User: The target is a protein listed as Toxin, with this sequence: MKPITWDPGKNALLRSERGVSFEDVVFHISVGDILDTLEHPNQERYPGQRIHVIEIEGYAYLVPYVETADEVFLKTIIPSRKATKTYLGGP

The starting antibody Fv, numbered sequentially along each chain, is: VH: QVQLVQSGAEVKKPGASVKVSCKGSGYTFTDYRMHWVRQAPGQRLEWIGEIYPGSGYAKYNQKFKGRVTLTVDISASTAYMELSSLRSEDTAVYYCARRDYKSARIIWGQGTLVTVSS VL: DVVMTQSPLSLPVTPGEPASISCRSSQSVQQYAGISLLNWYLQKPGQSPQLLIYGASNRASGVPDRFSGSGSGTDFTLKISRVEAEDVGVYYCMQLDENSRTFGQGTKVEIK

Computed backbone of the complex, before any changes:
């Protein structure tokens, strides 16, 4: 099993500014709150990058990540109004 | 208080269809997905699928091979599970369930017995 | 289809002693972001099943530290280091992927 990693400084920023954390992501993935998994739309600039679309408390978030032979690196957590409307039916 | 109240028991013949309802109350119906699970006598729990009421987006267990349809009526805060081409092995108690995002506590409906017999 | 097999199906225990429940999958359990998608649920008498362990080894909120999960691939274990009377009930493992969730048969834990 590859370790899941992230930038601790980014995680702290996400907690303070968005009220979410990479620990929240791990939990919600583990309990099946994955709405979709997408390839990054710009594969030229971000080759091999994928995006989890996850649900946290009724809202959809995009979680870009990169998987290598050694690890899964979570890059950020982006609230998405478009994904919320598409998958959950919200405004 | 969150509650899920299901429709009553049903007796069906092989080849028929059944539609089980699940009315949610005490919460904003469109904020939470609804799961459907069944348990046949002496058998393990089986996940049937889930639906997001706000969009109607649904995911299904492939085992049911297109025999199941999940729908919602938002104005009535009610989810429906329809299972077609019934077989005797579909005899089971059918449950709806909603999971609380923060605590992961699961709220279950009371169950609906569906009996398939000739 | 994935088949989840629990062992034992019935587990009488003496309070204060350890307990161990095995869960074996017919296929390797799905991973997302390096997390094995294998959960454990406890259904106490007269109650609905509730989440106990997620991602093979993580305790859900409010779950005492006497519960631990381990394993990877096809073989997973739930351990109770010191069984208490409140731990009685039926324990289920469940694997999940994008379009499927599969339960084990359940293991009934009871005080002997």
């Amino acid at each position: 099993m590859k370790p899941i990693t992230w930038d601790p400084g980014k995680n702290a920023l996400l907690r303070s500014e968005r009220g979410v954390s990479f620990e929240d992501v791990v939990f919600h993935i583990s309990v099946g709150d994955i709405l979709d998994t997408l390839e990054h739309p710009n594969q030229e600039r971000y080759p091999g990058q994928r995006i989890h679309v996850i649900e946290i408390e009724g809202y959809a978030y995009l979680v870009p990540y990169v998987e290598t032979a050694d690890e899964v690196f979570l890059k950020t957590i982006i609230p998405s109004r478009k994904a919320t409307k598409t998958y959950l039916g919200g405004p | 208080q969150v509650q899920l109240v299901q429709s009553g028991a049903e007796v069906k013949k092989p080849g028929a269809s059944v539609k089980v309802s699940c009315k949610g109350s005490g919460y904003t119906f469109t904020d939470y997905r609804m799961h459907w699970v069944r348990q046949a006598p002496g058998q393990r729990l089986e996940w049937i699928g889930e639906i997001y009421p706000g969009s109607g987006y649904a995911k299904y267990n492939q085992k049911f091979k297109g025999r199941v349809t999940l729908t919602v009526d938002i104005s009535a805060s009610t989810a429906y599970m329809e299972l077609s081409s019934l077989r005797s092995e579909d005899t089971a108690v059918y449950y709806c369930a909603r999971r609380d995002y923060k605590s992961a506590r699961i709220i279950w409906g009371q169950g609906t017995l569906v009996t398939v017999s000739s | 289809d994935v088949v989840m097999t629990q062992s034992p199906l019935s587990l009488p225990v003496t309070p204060g002693e350890p307990a161990s429940i095995s869960c074996r999958s017919s296929q390797s359990v799905q991973q997302y972001a390096g997390i094995s998608l294998l959960n454990w649920y406890l259904q106490k008498p007269g109650q609905s099943p509730q989440l106990l362990i997620y991602g093979a080894s993580n305790r859900a909120s409010g779950v005492p530290d006497r519960f631990s999960g381990s394993g990877s691939g096809t073989d997973f274990t739930l351990k109770i280091s010191r069984v208490e009377a409140e731990d009685v009930g039926v324990y289920y493992c469940m694997q999940l992927d994008e379009n499927s969730r599969t339960f084990g048969q359940g293991t009934k834990v009871e005080i002997k």

Expert: The structures and binding effects described here may be plausible, but all are computed predictions rather than measurements.

User: What do light-chain Ile35Asn and Asn39Ser, both in CDR-L1, do together?

Expert: They are predicted to weaken binding. Ile35 rests against target Ile4, Val26 and Ile29, whereas Asn35 only grazes target Met1 and Ile4. The shorter Ser39 loses the hydrogen bond from Asn39 to the target's Ser30 backbone. Either loss could be responsible, and the starting design remains the running best.

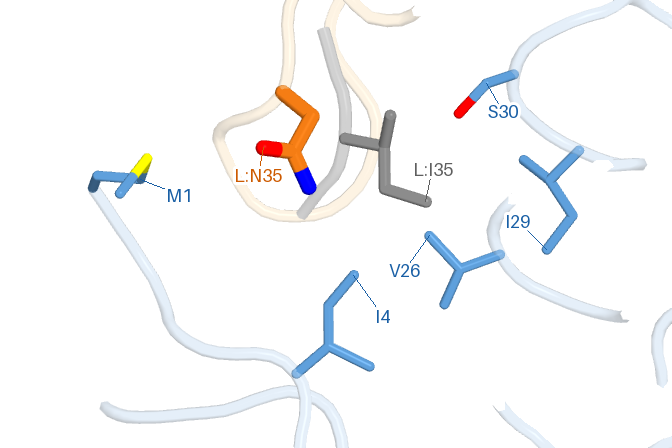
Light-chain Ile35Asn is shown with the old side chain gray, the new one orange, and target Met1, Ile4, Val26, Ile29 and Ser30 blue. In every panel, a dashed line is a polar contact in that particular model; the text counts only contacts that most of the models share.

User: What about light-chain Tyr54Lys in the framework with Glu98Arg in CDR-L3?

Expert: Predicted affinity decreases sharply, so both are discarded. Beforehand, Tyr54 lies against target Phe27 and Ser30, and Glu98 sits near the like-charged target Asp36. The variant cannot be placed reliably on the target, leaving its contacts unknown. Losing the aromatic ring may matter, but the pair does not isolate that effect.

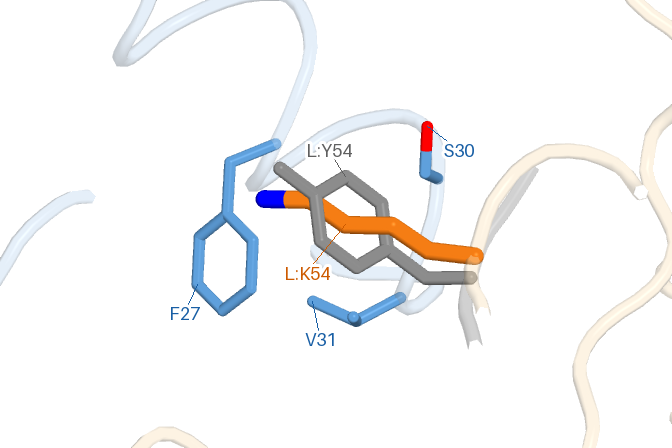
Light-chain Tyr54Lys is overlaid on the earlier design's pose, beside target Phe27, Ser30 and Val31.

User: How does heavy-chain Arg33Lys in CDR-H1 fare?

Expert: It is predicted to strengthen binding and becomes the running best. Arg33 hydrogen-bonds to the target's Gly32 backbone and forms salt bridges with its Asp33 and Glu55. Lysine keeps the backbone bond and the Asp33 bridge. Its compact charged tip may fit this spot better, though the contacts alone do not explain the gain.

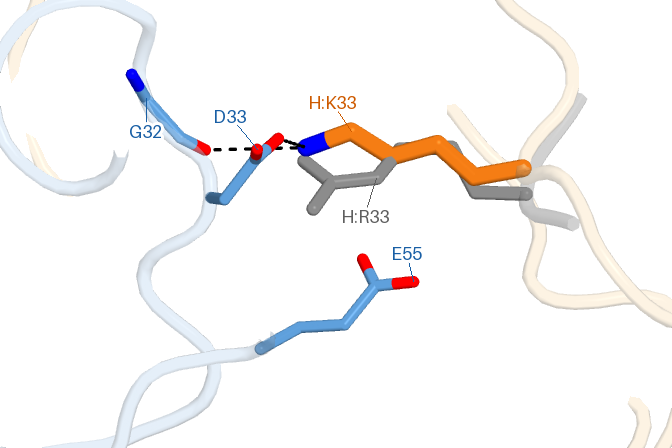
Heavy-chain Arg33Lys appears with target Gly32, Asp33 and Glu55.

User: And the same exchange in CDR-L3, light-chain Arg101Lys?

Expert: Here predicted affinity decreases. Arg101 donates a hydrogen bond to the target's Gly32 backbone, while lysine finds no lasting partner. Arginine stays, its longer reach probably being needed.

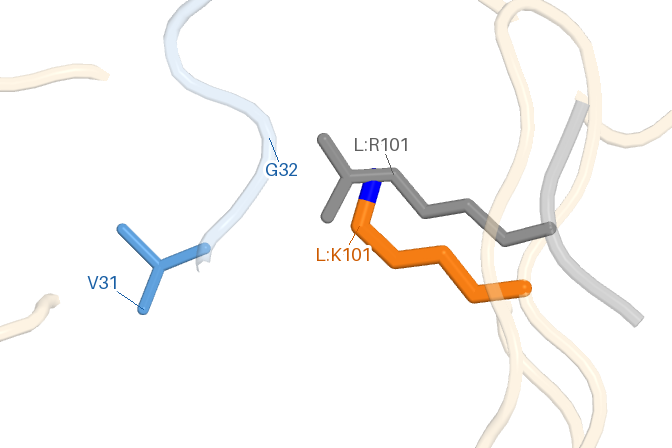
Light-chain Arg101Lys is drawn with target Val31 and Gly32.

User: What happens with heavy-chain Tyr57Phe in CDR-H2?

Expert: Predicted affinity is essentially unchanged, and tyrosine is retained. Removing the hydroxyl removes a hydrogen bond to the target's Leu35 backbone, but the ring still leans on target Tyr87. Elsewhere, light-chain Gln31 gains contact with target Met1. The ring seems to matter more than the hydroxyl.

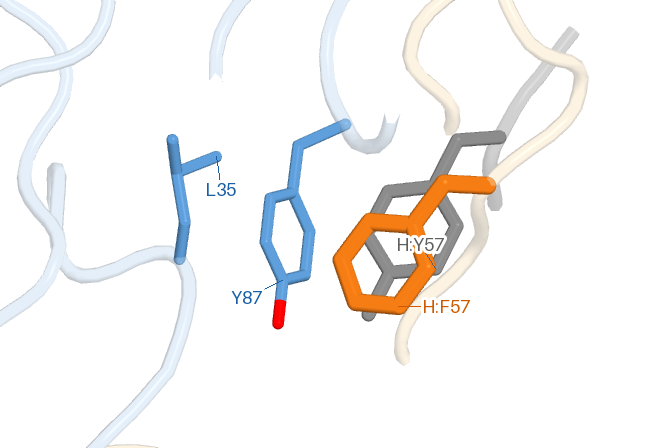
Heavy-chain Tyr57Phe is shown beside target Leu35 and Tyr87.

User: What does light-chain Ala33Asp do in CDR-L1?

Expert: This mutation is predicted to weaken binding and is dropped. Alanine lightly brushes target Ile4, His52, Val72 and Leu74. Aspartate presses against the first three and hydrogen-bonds to His52, while light-chain Glu98 is no longer close to target Asp36. These look like gains, but stripping water from a carboxylate among largely nonpolar neighbours probably costs more.

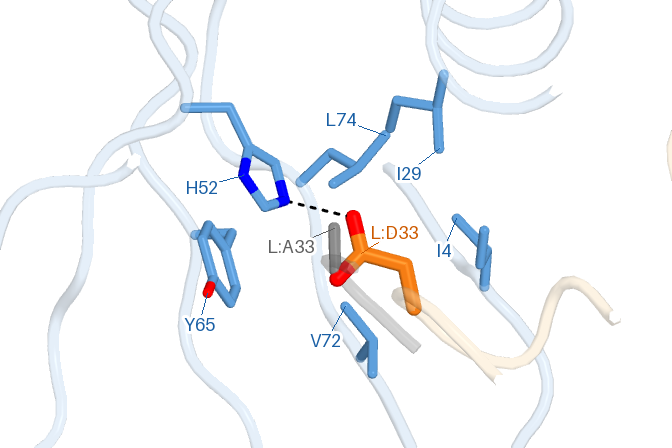
Light-chain Ala33Asp appears among target Ile4, Ile29, His52, Tyr65, Val72 and Leu74.

User: How about light-chain Ile35Val in the same loop?

Expert: Predicted binding holds about level, so the running best keeps isoleucine. Valine covers the same target Ile4, Val26 and Ile29, and also meets Ser30. This patch appears to accept either branched hydrophobic side chain.

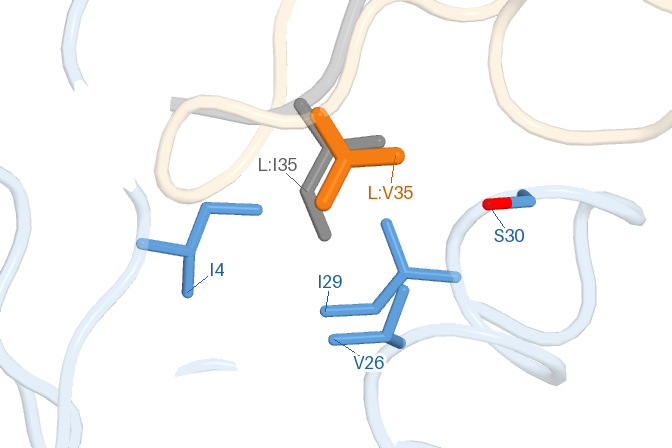
Light-chain Ile35Val is drawn with target Ile4, Val26, Ile29 and Ser30.

User: What comes of pairing light-chain Tyr32Gln and Ser36Asn, also in CDR-L1?

Expert: There is little change in predicted affinity, and neither is carried forward. Gln32 preserves the tyrosine's packing with target Ile34 and His52, but loses its contact with Ile29 and its hydrogen bonds to Thr37 and His52. Position 36 skims target Met1 either way, and light-chain Ile35 picks up target Ser30. Those hydrogen bonds may contribute little, unless other changes compensate.

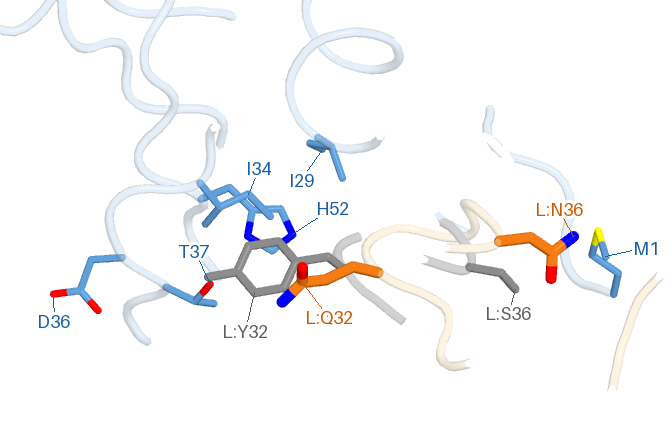
Light-chain Tyr32Gln and Ser36Asn are shown with target Met1, Ile29, Ile34, Asp36, Thr37 and His52.

User: What is the effect of heavy-chain Tyr101His in CDR-H3?

Expert: Predicted affinity increases, making this variant the running best. Tyrosine lies against target Glu55 and Glu57, with hydrogen bonds to Glu55 and the Gly58 backbone. Histidine keeps only the Glu57 contact, so the contacts offer no clear explanation. One possibility is that a smaller ring leaves these acidic residues better hydrated.

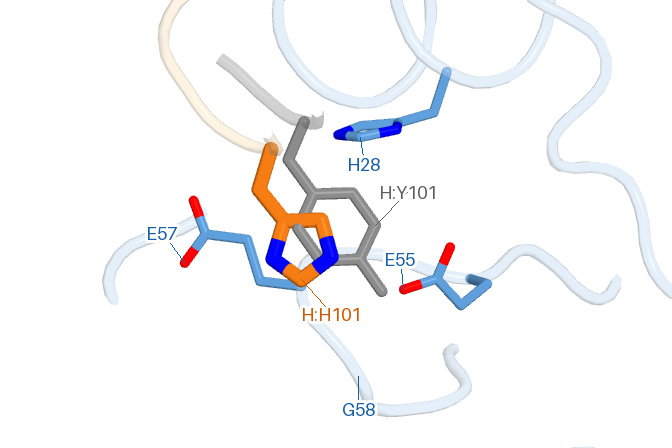
Heavy-chain Tyr101His appears beside target His28, Glu55, Glu57 and Gly58.

User: And heavy-chain Lys59Ile in CDR-H2?

Expert: It is predicted to weaken binding, so lysine stays. Lys59 hydrogen-bonds to the backbone of target Ile34, which the new isoleucine scarcely reaches. Although that target residue is hydrophobic, what it offers here is its polar backbone, which likely calls for a long hydrogen-bond donor.

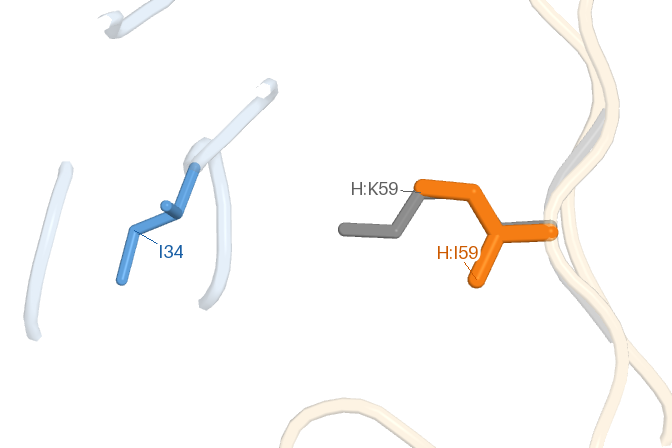
Heavy-chain Lys59Ile is drawn next to target Ile34.

User: How does light-chain Glu98Leu in CDR-L3 compare?

Expert: The mutation is predicted to strengthen binding and joins the running best. Glutamate makes only glancing contact with target Thr37, whereas leucine settles against target Ile34. Nearby, light-chain Tyr32 shifts its packing from target Ile29 to Thr37, and light-chain Ala33 meets target Tyr65 and hydrogen-bonds through its backbone to target His52. Heavy-chain Lys102 loses contact with target Glu57. The benefit plausibly comes from exchanging an unpartnered charge for nonpolar contact, perhaps helped by the reseating of CDR-L1.

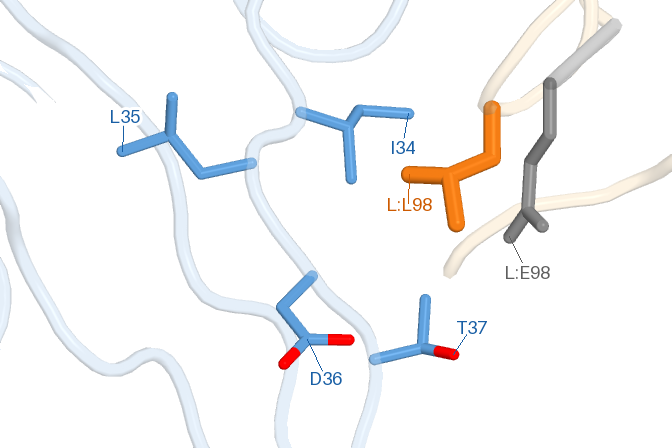
Light-chain Glu98Leu is shown with target Ile34, Leu35, Asp36 and Thr37.

User: What about light-chain Gln31Glu in CDR-L1?

Expert: Predicted affinity decreases, and glutamine is kept. It has no persistent target contact, and glutamate merely grazes target Met1. Elsewhere, light-chain Arg101 loses its hydrogen bond, which in the running best goes to the target's Val31 backbone. The added charge may act indirectly, but the local contacts do not show how.

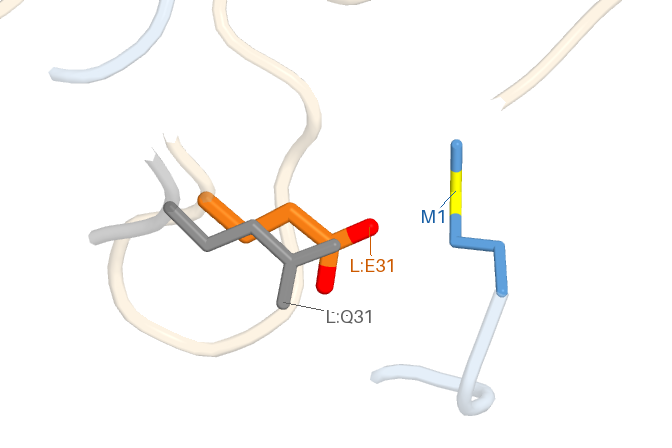
Light-chain Gln31Glu appears with target Met1.

User: What does heavy-chain Gly54Lys do in CDR-H2?

Expert: It leaves predicted binding much the same and is not adopted. Glycine sits at the fringe of target Leu88 and Gly89, and lysine makes fuller contact with Gly89. Heavy-chain Tyr52 gains contact with target Glu55, while light-chain Arg101 loses its bond to the target's Val31 backbone. These changes may cancel out.

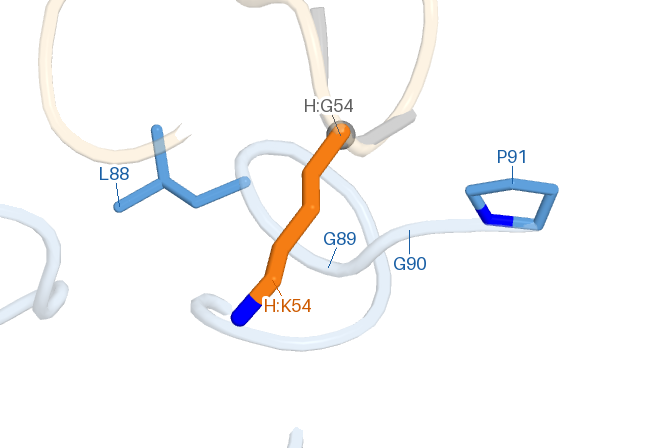
Heavy-chain Gly54Lys is drawn beside target Leu88, Gly89, Gly90 and Pro91.

User: What happens when light-chain Gln30Pro and Ile35Val are combined in CDR-L1?

Expert: Together they are predicted to strengthen binding, and both enter the running best. Neither residue at position 30 holds a target contact, and valine, like isoleucine, lies against target Ile4, Val26, Ile29 and Ser30. Heavy-chain Tyr52 gains contact with target Glu55. Since valine alone is neutral in an earlier background, proline may help by stiffening the loop, but no variant tests it separately.

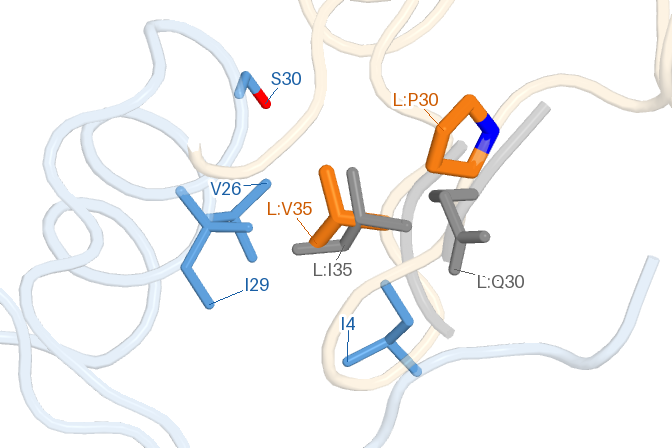
Light-chain Gln30Pro and Ile35Val are shown with target Ile4, Val26, Ile29 and Ser30.

User: And heavy-chain Tyr52His in CDR-H2?

Expert: Predicted affinity barely moves, so tyrosine remains. It touches target Leu35, Glu55 and Leu88, while histidine gives up Leu35, keeps the others and adds a hydrogen bond to Glu55. Heavy-chain Lys33 also forms a salt bridge with that glutamate. The new polar contacts seem only to offset the lost packing.

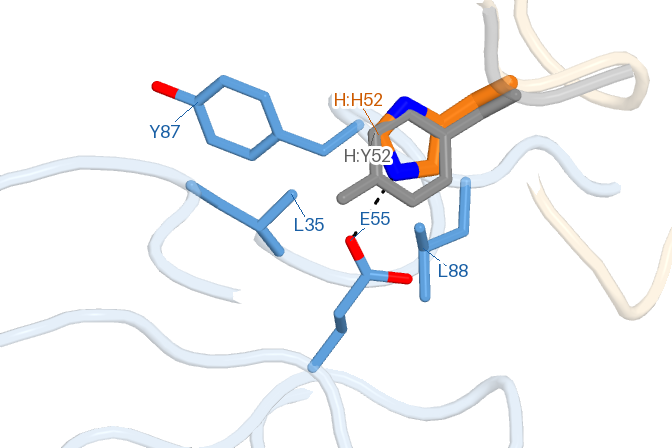
Heavy-chain Tyr52His appears with target Leu35, Glu55, Tyr87 and Leu88.

User: Which design is best overall?

Expert: It carries heavy-chain Arg33Lys and Tyr101His with light-chain Gln30Pro, Ile35Val and Glu98Leu. Predicted affinity increases greatly over the start, and the interface is modelled with confidence. Its sequence is: VH: QVQLVQSGAEVKKPGASVKVSCKGSGYTFTDYKMHWVRQAPGQRLEWIGEIYPGSGYAKYNQKFKGRVTLTVDISASTAYMELSSLRSEDTAVYYCARRDHKSARIIWGQGTLVTVSS VL: DVVMTQSPLSLPVTPGEPASISCRSSQSVPQYAGVSLLNWYLQKPGQSPQLLIYGASNRASGVPDRFSGSGSGTDFTLKISRVEAEDVGVYYCMQLDLNSRTFGQGTKVEIK

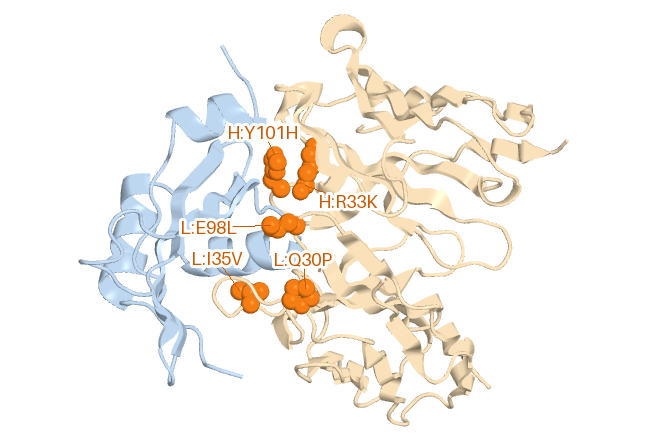
The whole final complex is shown with the target pale blue, the antibody pale orange and the side chains that differ from the start as orange spheres.

User: What does this target want from a binder?

Expert: The predictions favor long, positively charged donors along the target's Val31 to Ile34 stretch. Heavy-chain Lys33 and Arg99 pair with target Asp33, while heavy-chain Lys33 and Lys59 and light-chain Arg101 bond to the backbone. The exact side chain matters: lysine is preferred at heavy-chain 33, arginine at light-chain 101.

Around these, they favor nonpolar cover: valine or isoleucine at light-chain 35 for target Ile4, Val26 and Ile29, and leucine at light-chain 98 for target Ile34. Rings complete the interface, with light-chain Tyr54 on target Phe27, heavy-chain 52 and 57 on target Leu88 and Tyr87, and heavy-chain His101 on target Glu57. Light-chain Pro30 is favored in combination with Val35.

The predictions argue against acidic residues at light-chain 31 and 33, against losing the backbone bonds of heavy-chain Lys59 or light-chain Arg101, and against the light-chain pairs Ile35Asn with Asn39Ser and, especially, Tyr54Lys with Glu98Arg. An extra hydrogen bond alone is no assurance of higher predicted affinity.